# Substitutions in a minibinder against an Actinomycetes I36 protein

The target is a peptidase inhibitor family I36 protein from Actinomycetes.

Target sequence: MSAISARVRPLRVAVPLAASIGLLLSTGSGTAQADTTADPATACPFSRTLCLFDQPDYNGARFTAQSLNPPTGVCVDLVEHGWGGTRARSAVNNAPQTPVLFAGSDCTGSPLPLSGNGLNASFTFDAKSVIVH

Starting binder: MKKKIKIAGYEIYVDDVKIKDNYIEFEAYTKKDGKTYLYVEVEINKNAIVSQGPEEERDEALDEFFKFLNGLGDLPKKERDKKIDELKELLK

The predicted pose of the binder on its target:
Amino acid sequence: MSAISARVRPLRVAVPLAASIGLLLSTGSGTAQADTTADPATACPFSRTLCLFDQPDYNGARFTAQSLNPPTGVCVDLVEHGWGGTRARSAVNNAPQTPVLFAGSDCTGSPLPLSGNGLNASFTFDAKSVIVH
Amino acid sequence: MKKKIKIAGYEIYVDDVKIKDNYIEFEAYTKKDGKTYLYVEVEINKNAIVSQGPEEERDEALDEFFKFLNGLGDLPKKERDKKIDELKELLK
């Protein structure tokens, strides 16, 4: 997760919440394991938005995408944002239509609809793009 | 040079701003207690709003900023486009 995205954008400043980082990490030294399920409403608190997470159960880094032309599907490139391949492992969708991951660029190739009533707690799919509505 | 803007009642710092006819791209972060809290990449283009950030260290101001950004899709198109144009002017 601390991996640099495929887009060569350095993490700005290694000075996160210095005091809170150290203390919070220590406080959570059994830090909620990746095997615990995050609350989807807290993990993705945005209307009309697809959230992808790089760990199962809505944990890890978060990628969000929303269409500005509903109800028309819009294709979002995952590779250019460093989210290509099997990086996405869970998803919360708050948009009314089912998003679809695609193995090819420009929403071509094999599809994987994220159809679990907006909640897809675990999947592995080599994706290059996604349609959101 | 970093810019300070006010969105949704929060002062947000932006950097690496790129504005083109078809998109806005930038990094956003906040400061609290004299310290910088790092943030997220944001891209808004004519078809989509896209953002990403790490698992850790999301503070309240950035959470509200994401709610503002991702709330744009709930607005009628004319109102949304006006707010996006206003955001472009703030970032210039």

All structures and binding outcomes here are computed, and none has been tested experimentally.

## 1. Q52→I and E55→S

Together, Q52→I and E55→S appear detrimental to predicted binding. Binder Q52 packs against target F63 and hydrogen-bonds to W83 and the H81 backbone, whereas isoleucine offers only packing, on F63 and H81. Binder S55 keeps the loop against target G60 and adds A61. The lost hydrogen bonds are a plausible cause, and the starting binder remains the working design.

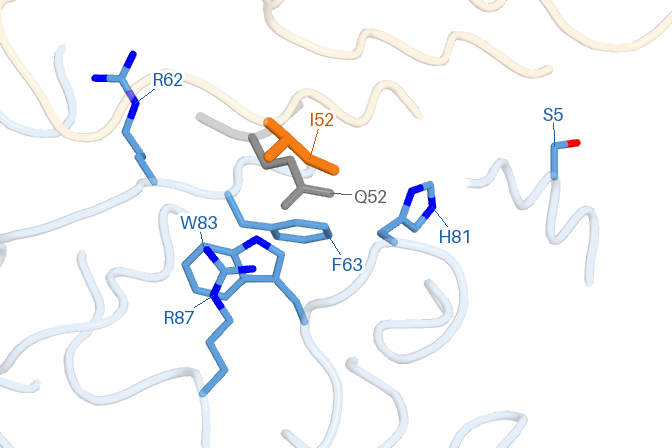
Q52→I near target F63, H81 and W83, with the old side chain gray, the new one orange and target residues blue. Here and below, any dashes link polar atoms that lie close in one sampled model; the text goes by what most predictions agree on, which may be fewer bonds.

## 2. D15→Y and G73→Q

No effect on affinity is expected from D15→Y with G73→Q. Tyrosine gives up a salt bridge to target R12, while glutamine packs on target R48 and Q66 and hydrogen-bonds to the latter. The binder shifts, and its D63 pairs with target R62 as its D74 releases target S47. Gains and losses may cancel; neither substitution is kept.

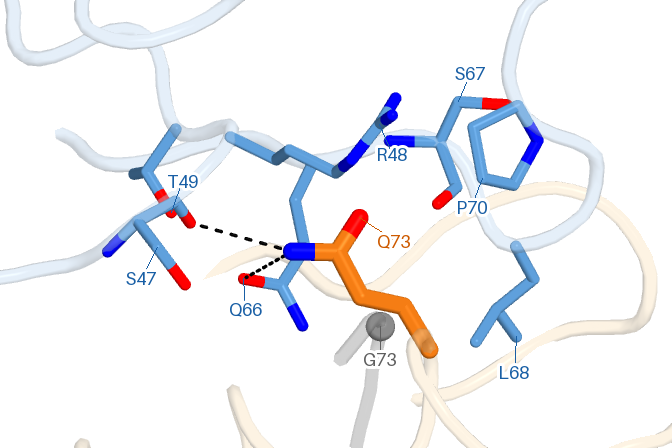
G73→Q beside target R48 and Q66.

## 3. K35→S and T36→V

Adding K35→S and T36→V should leave binding no different. Binder K35 has no stable target contact, T36 only grazes target V15 and P16, and neither replacement engages the target. Despite a shift in pose, this strand seems peripheral, and the working design stands.

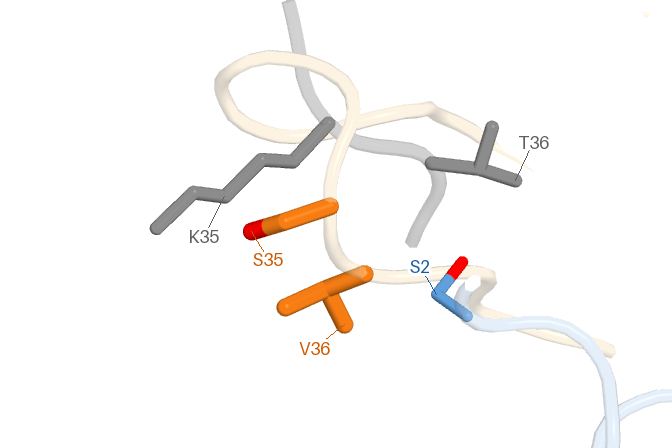
T36→V and K35→S near target S2, with the old binder superimposed on the new pose.

## 4. E57→A and G73→L

E57→A with G73→L appears inconsequential for predicted binding. Binder position 57 stays clear of the target. Leucine replaces the glycine's backbone hydrogen bond to target Q66 with packing on R48, Q66, S67 and L68, but the shifted binder helix loses contacts with target F46 and S47. Position 73 again accepts a larger side chain without net gain, and the candidate is set aside.

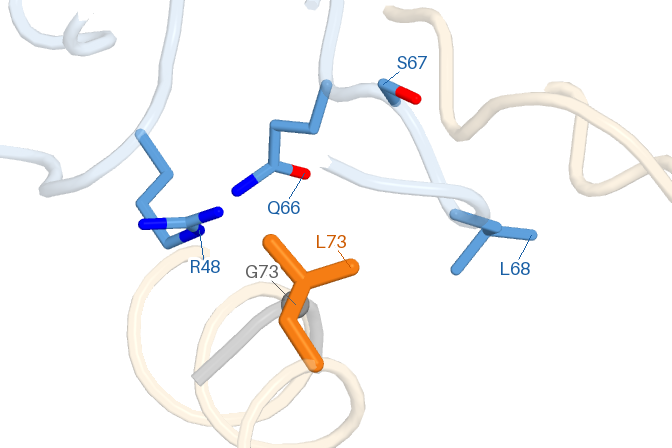
G73→L among target R48, Q66, S67 and L68.

## 5. G53→F and R80→N

The predicted effect on affinity of G53→F with R80→N is strongly detrimental. In the working design, G53 pairs backbone to backbone with target R62, and binder R80 packs on target L68 and hydrogen-bonds to its backbone. The candidate has no reliable bound structure and is dropped. A bulky ring may disrupt the strand pairing, or asparagine may be too short to reach L68.

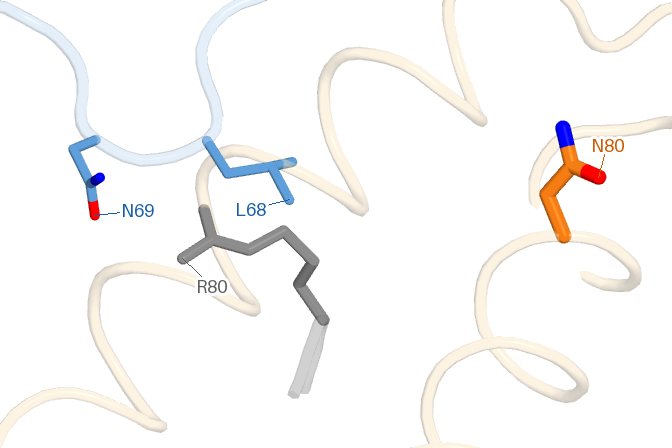
R80→N near target L68 and N69, with the candidate superimposed on the earlier pose.

## 6. E27→R and S51→I

Introducing E27→R and S51→I should make binding tighter. Arginine forfeits a salt bridge to target R12, and isoleucine loses serine's side-chain hydrogen bond to target T64 while keeping the backbone bonds. The gain may come from the adjusted pose, in which binder D63 forms a salt bridge with target R62 and binder F66 packs on target R62 and T64. Isoleucine's preference for β-strands may also help. This candidate becomes the working design.

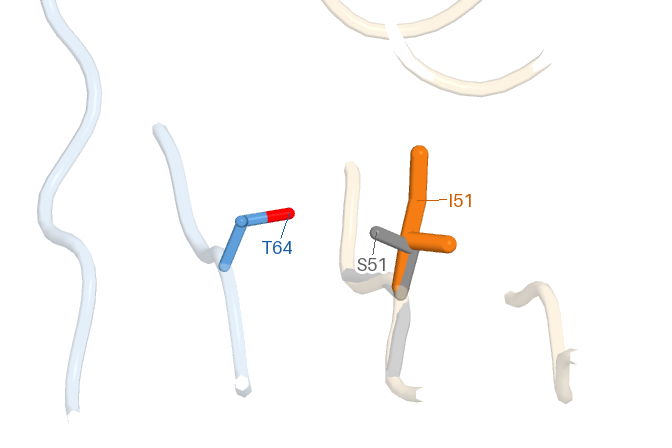
S51→I opposite target T64.

## 7. V50→I and F66→V

The pair V50→I and F66→V appears beneficial to predicted binding. Binder I50 covers the same target residues as valine, F63, V76 and H81, and its extra carbon may fill this largely hydrophobic patch better. Binder V66 keeps target F46 but no longer reaches R62 or T64. The contacts alone do not explain the gain, but both substitutions are carried forward.

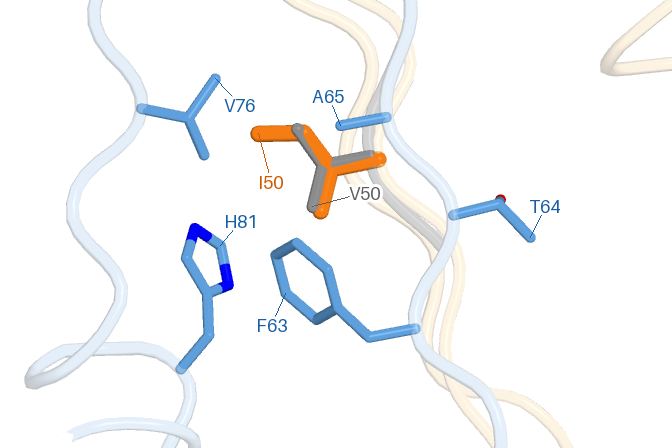
V50→I against target F63, V76 and H81.

## 8. I44→F and N70→P

A detrimental effect on affinity is expected from I44→F with N70→P. Binder position 44 loses only a marginal contact with target L68. Binder N70, however, packs on target F46 and hydrogen-bonds to T64 and Q66, whereas proline merely brushes S47. Proline also lacks a backbone NH and may distort the helix, making it the likelier cause. The working design is unchanged.

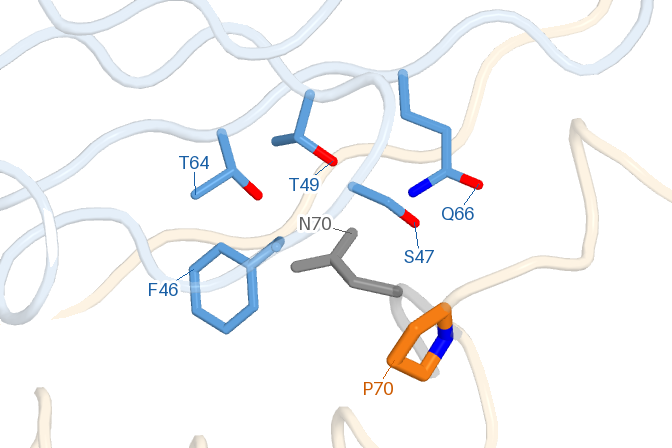
N70→P near target F46, S47, T64 and Q66.

## 9. I51→A and E55→I

Adding I51→A and E55→I should make binding weaker. Alanine preserves the backbone pairing with target T64, and I55 still packs on target G60 but loses the hydrogen bond to its backbone. Binder N70 also loses side-chain hydrogen bonds to target T64 and Q66. Alanine's lower strand propensity may loosen this region, although the two effects cannot be separated. Neither substitution is retained.

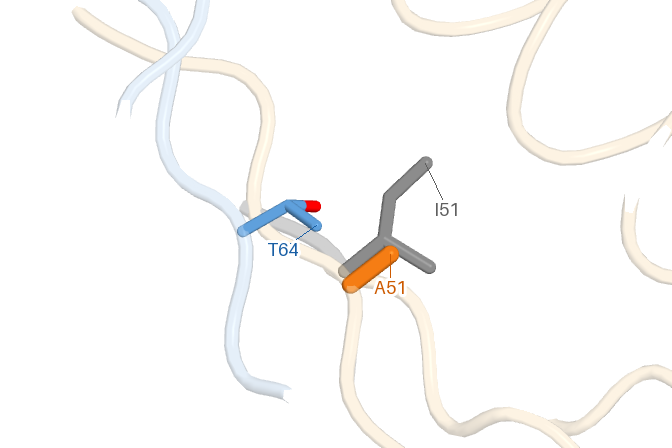
I51→A opposite target T64.

## 10. N47→H and E55→P

N47→H with E55→P appears to leave predicted binding unchanged. Histidine reproduces the asparagine's backbone pairing with target L68, hydrogen bond to N69 and packing on V74. Proline only skims target G60 and A61, suggesting that the hydrogen bond from binder E55 is dispensable. The working design stands.

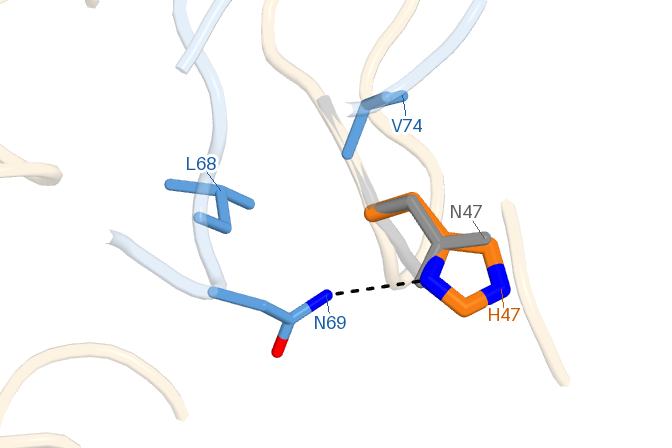
N47→H beside target L68, N69 and V74.

## 11. N47→L and I49→N

The expected effect on affinity of N47→L with I49→N is negligible. Binder L47 packs on target N69 instead of hydrogen-bonding to it and leaves V74, while binder N49 packs on target L68 but no longer on Q66. Both keep their backbone pairing as the pose shifts, which suggests that it matters more here than side-chain polarity. Neither is adopted.

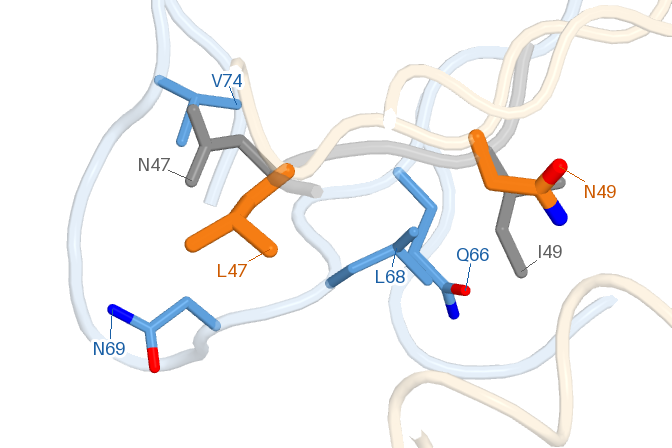
N47→L and I49→N along target Q66, L68, N69 and V74.

## 12. V66→I and N70→Y

With V66→I and N70→Y, binding should be tighter. Binder I66 packs on target F46 as valine does. Tyrosine keeps the asparagine's contact with F46, extends the packing across target T49, T64, A65 and Q66, and hydrogen-bonds to T64, A65 and Q66. An aromatic ring with a hydroxyl suits this mixed polar and nonpolar surface and probably supplies the gain, though it is not tested alone. Both substitutions enter the working design.

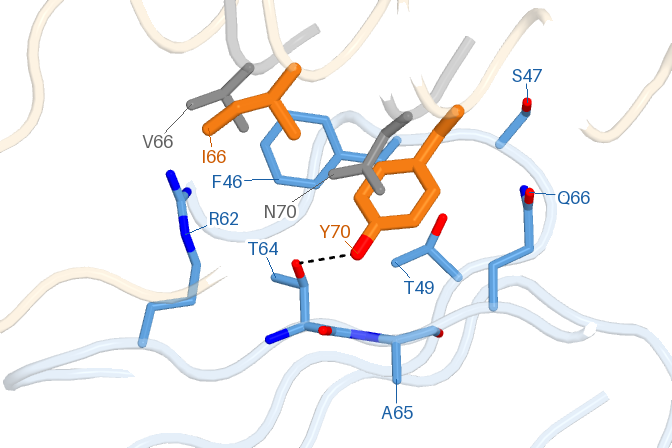
N70→Y and V66→I near target F46, T49, T64, A65 and Q66.

## 13. N22→D and E56→P

N22→D with E56→P appears neutral for predicted binding. Binder position 22 makes no stable target contact either way. Proline loses the packing of E56 on target G60, perhaps offset by binder E55, which now packs on target A61 and forms a salt bridge with R87. The candidate is not carried forward.

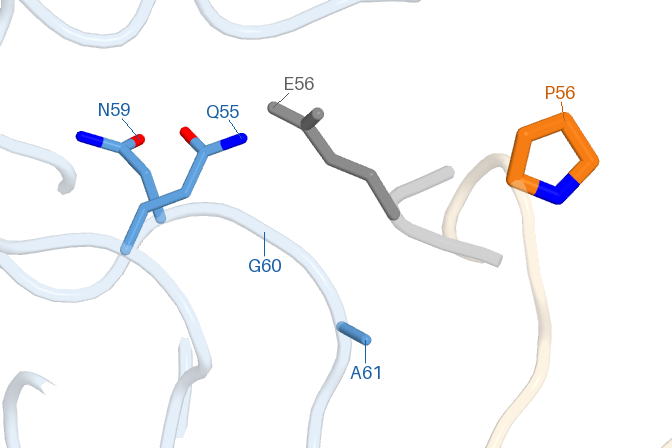
E56→P near target G60 and A61.

## 14. I49→Y and I51→E

The computed effect on affinity of I49→Y with I51→E is strongly detrimental. The binder strand slips out of register, with its A48 taking over the pairing with target Q66 from position 49. Y49 moves onto target F63, V76 and H81, the patch held by binder I50, and E51 loses the backbone bonds to target T64. The large aromatic may compete for that patch, or glutamate may destabilize the strand. The working design is kept.

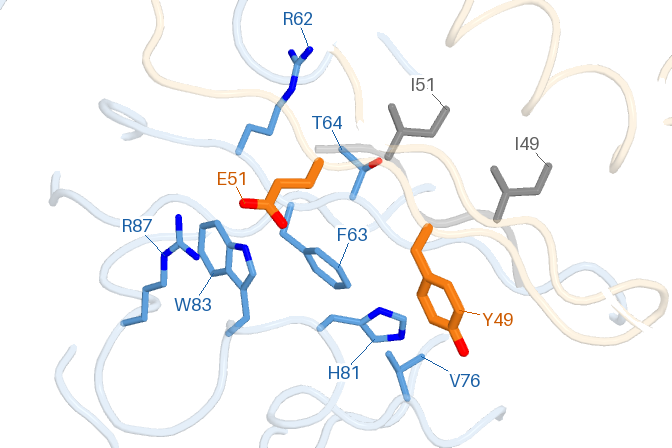
I49→Y and I51→E near target F63, T64, V76 and H81, with the old binder superimposed on the new pose.

## 15. P54→E and E56→P

Adding P54→E and E56→P should make no difference to binding. Binder P54 lightly touches target A61, whereas glutamate forms a salt bridge with target R87; position 56 stays on target G60. Binder Q52 loses its hydrogen bond to target W83, which may cancel the gain. Neither substitution is kept.

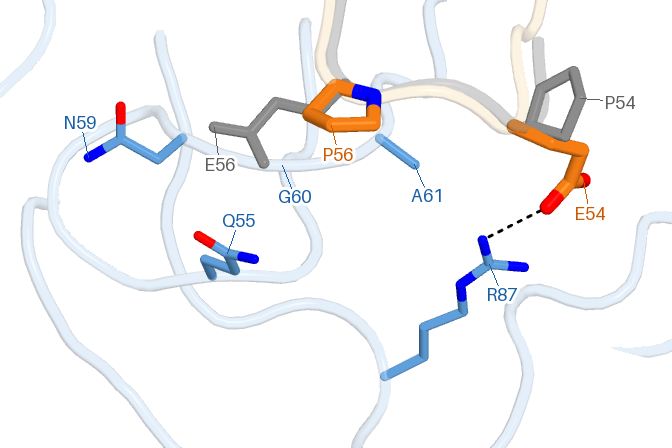
E56→P and P54→E near target G60, A61 and R87.

## 16. P54→E and E55→S

P54→E with E55→S appears inconsequential for predicted binding. Again the salt bridge to target R87 forms and binder Q52 loses its bond to target W83. Serine, like glutamate, only grazes target G60 and A61, and this tolerance points toward Q52→I as the liability in candidate 1. The working design stands.

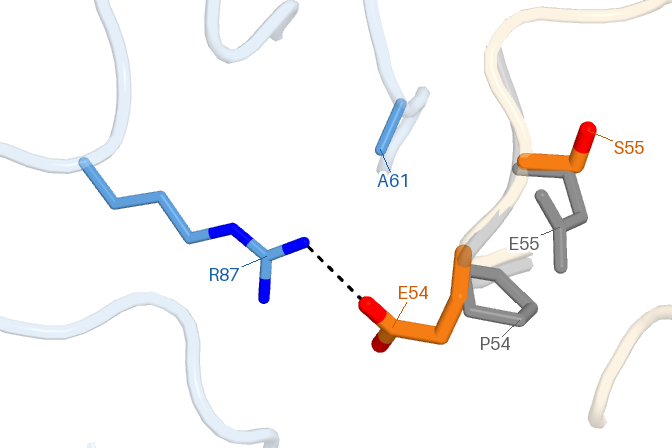
P54→E and E55→S near target A61 and R87, with the old binder superimposed on the new pose.

## The resulting design

Candidate 12 is the best overall, with a confidently modelled interface and far better predicted binding than the start. It carries E27→R, V50→I, S51→I, F66→I and N70→Y.

Final binder: MKKKIKIAGYEIYVDDVKIKDNYIEFRAYTKKDGKTYLYVEVEINKNAIIIQGPEEERDEALDEFIKFLYGLGDLPKKERDKKIDELKELLK

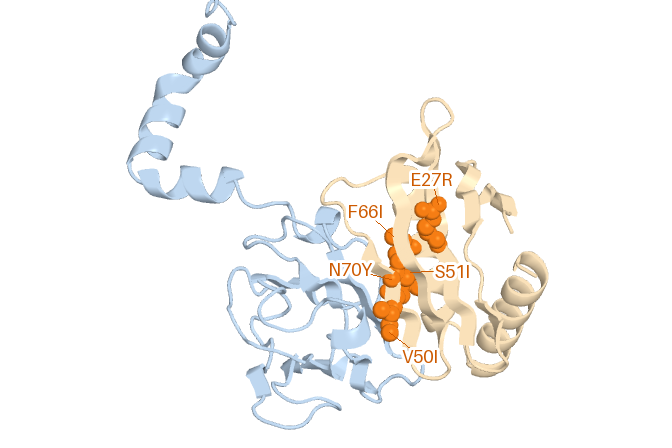
The final complex, with the target pale blue, the binder pale orange and side chains that differ from the start as orange spheres.

## What the predictions favor

The predictions favor a binder strand held in register, with positions 47, 49, 51 and 53 pairing through the backbone with target L68, Q66, T64 and R62. Along it, they favor isoleucine at 50 on target F63, V76 and H81, strand-forming isoleucine at 51, and glutamine at 52 to hydrogen-bond near target H81.

On the binder's helices, the favored arrangement has an aliphatic residue at 66 against target F46 and tyrosine at 70 across F46, T49 and T64 to Q66. Binder D63 and D74 pair with target R62 and R48, and binder R80 reaches target L68.

The binder's loop at 54 to 57 and its side chains at 47 and 73 tolerate change but yield no predicted gain. Since substitutions come in pairs, individual blame is uncertain, but the predictions argue against proline at 70, isoleucine at 52, alanine at 51 with isoleucine at 55, and especially I49→Y with I51→E or G53→F with R80→N.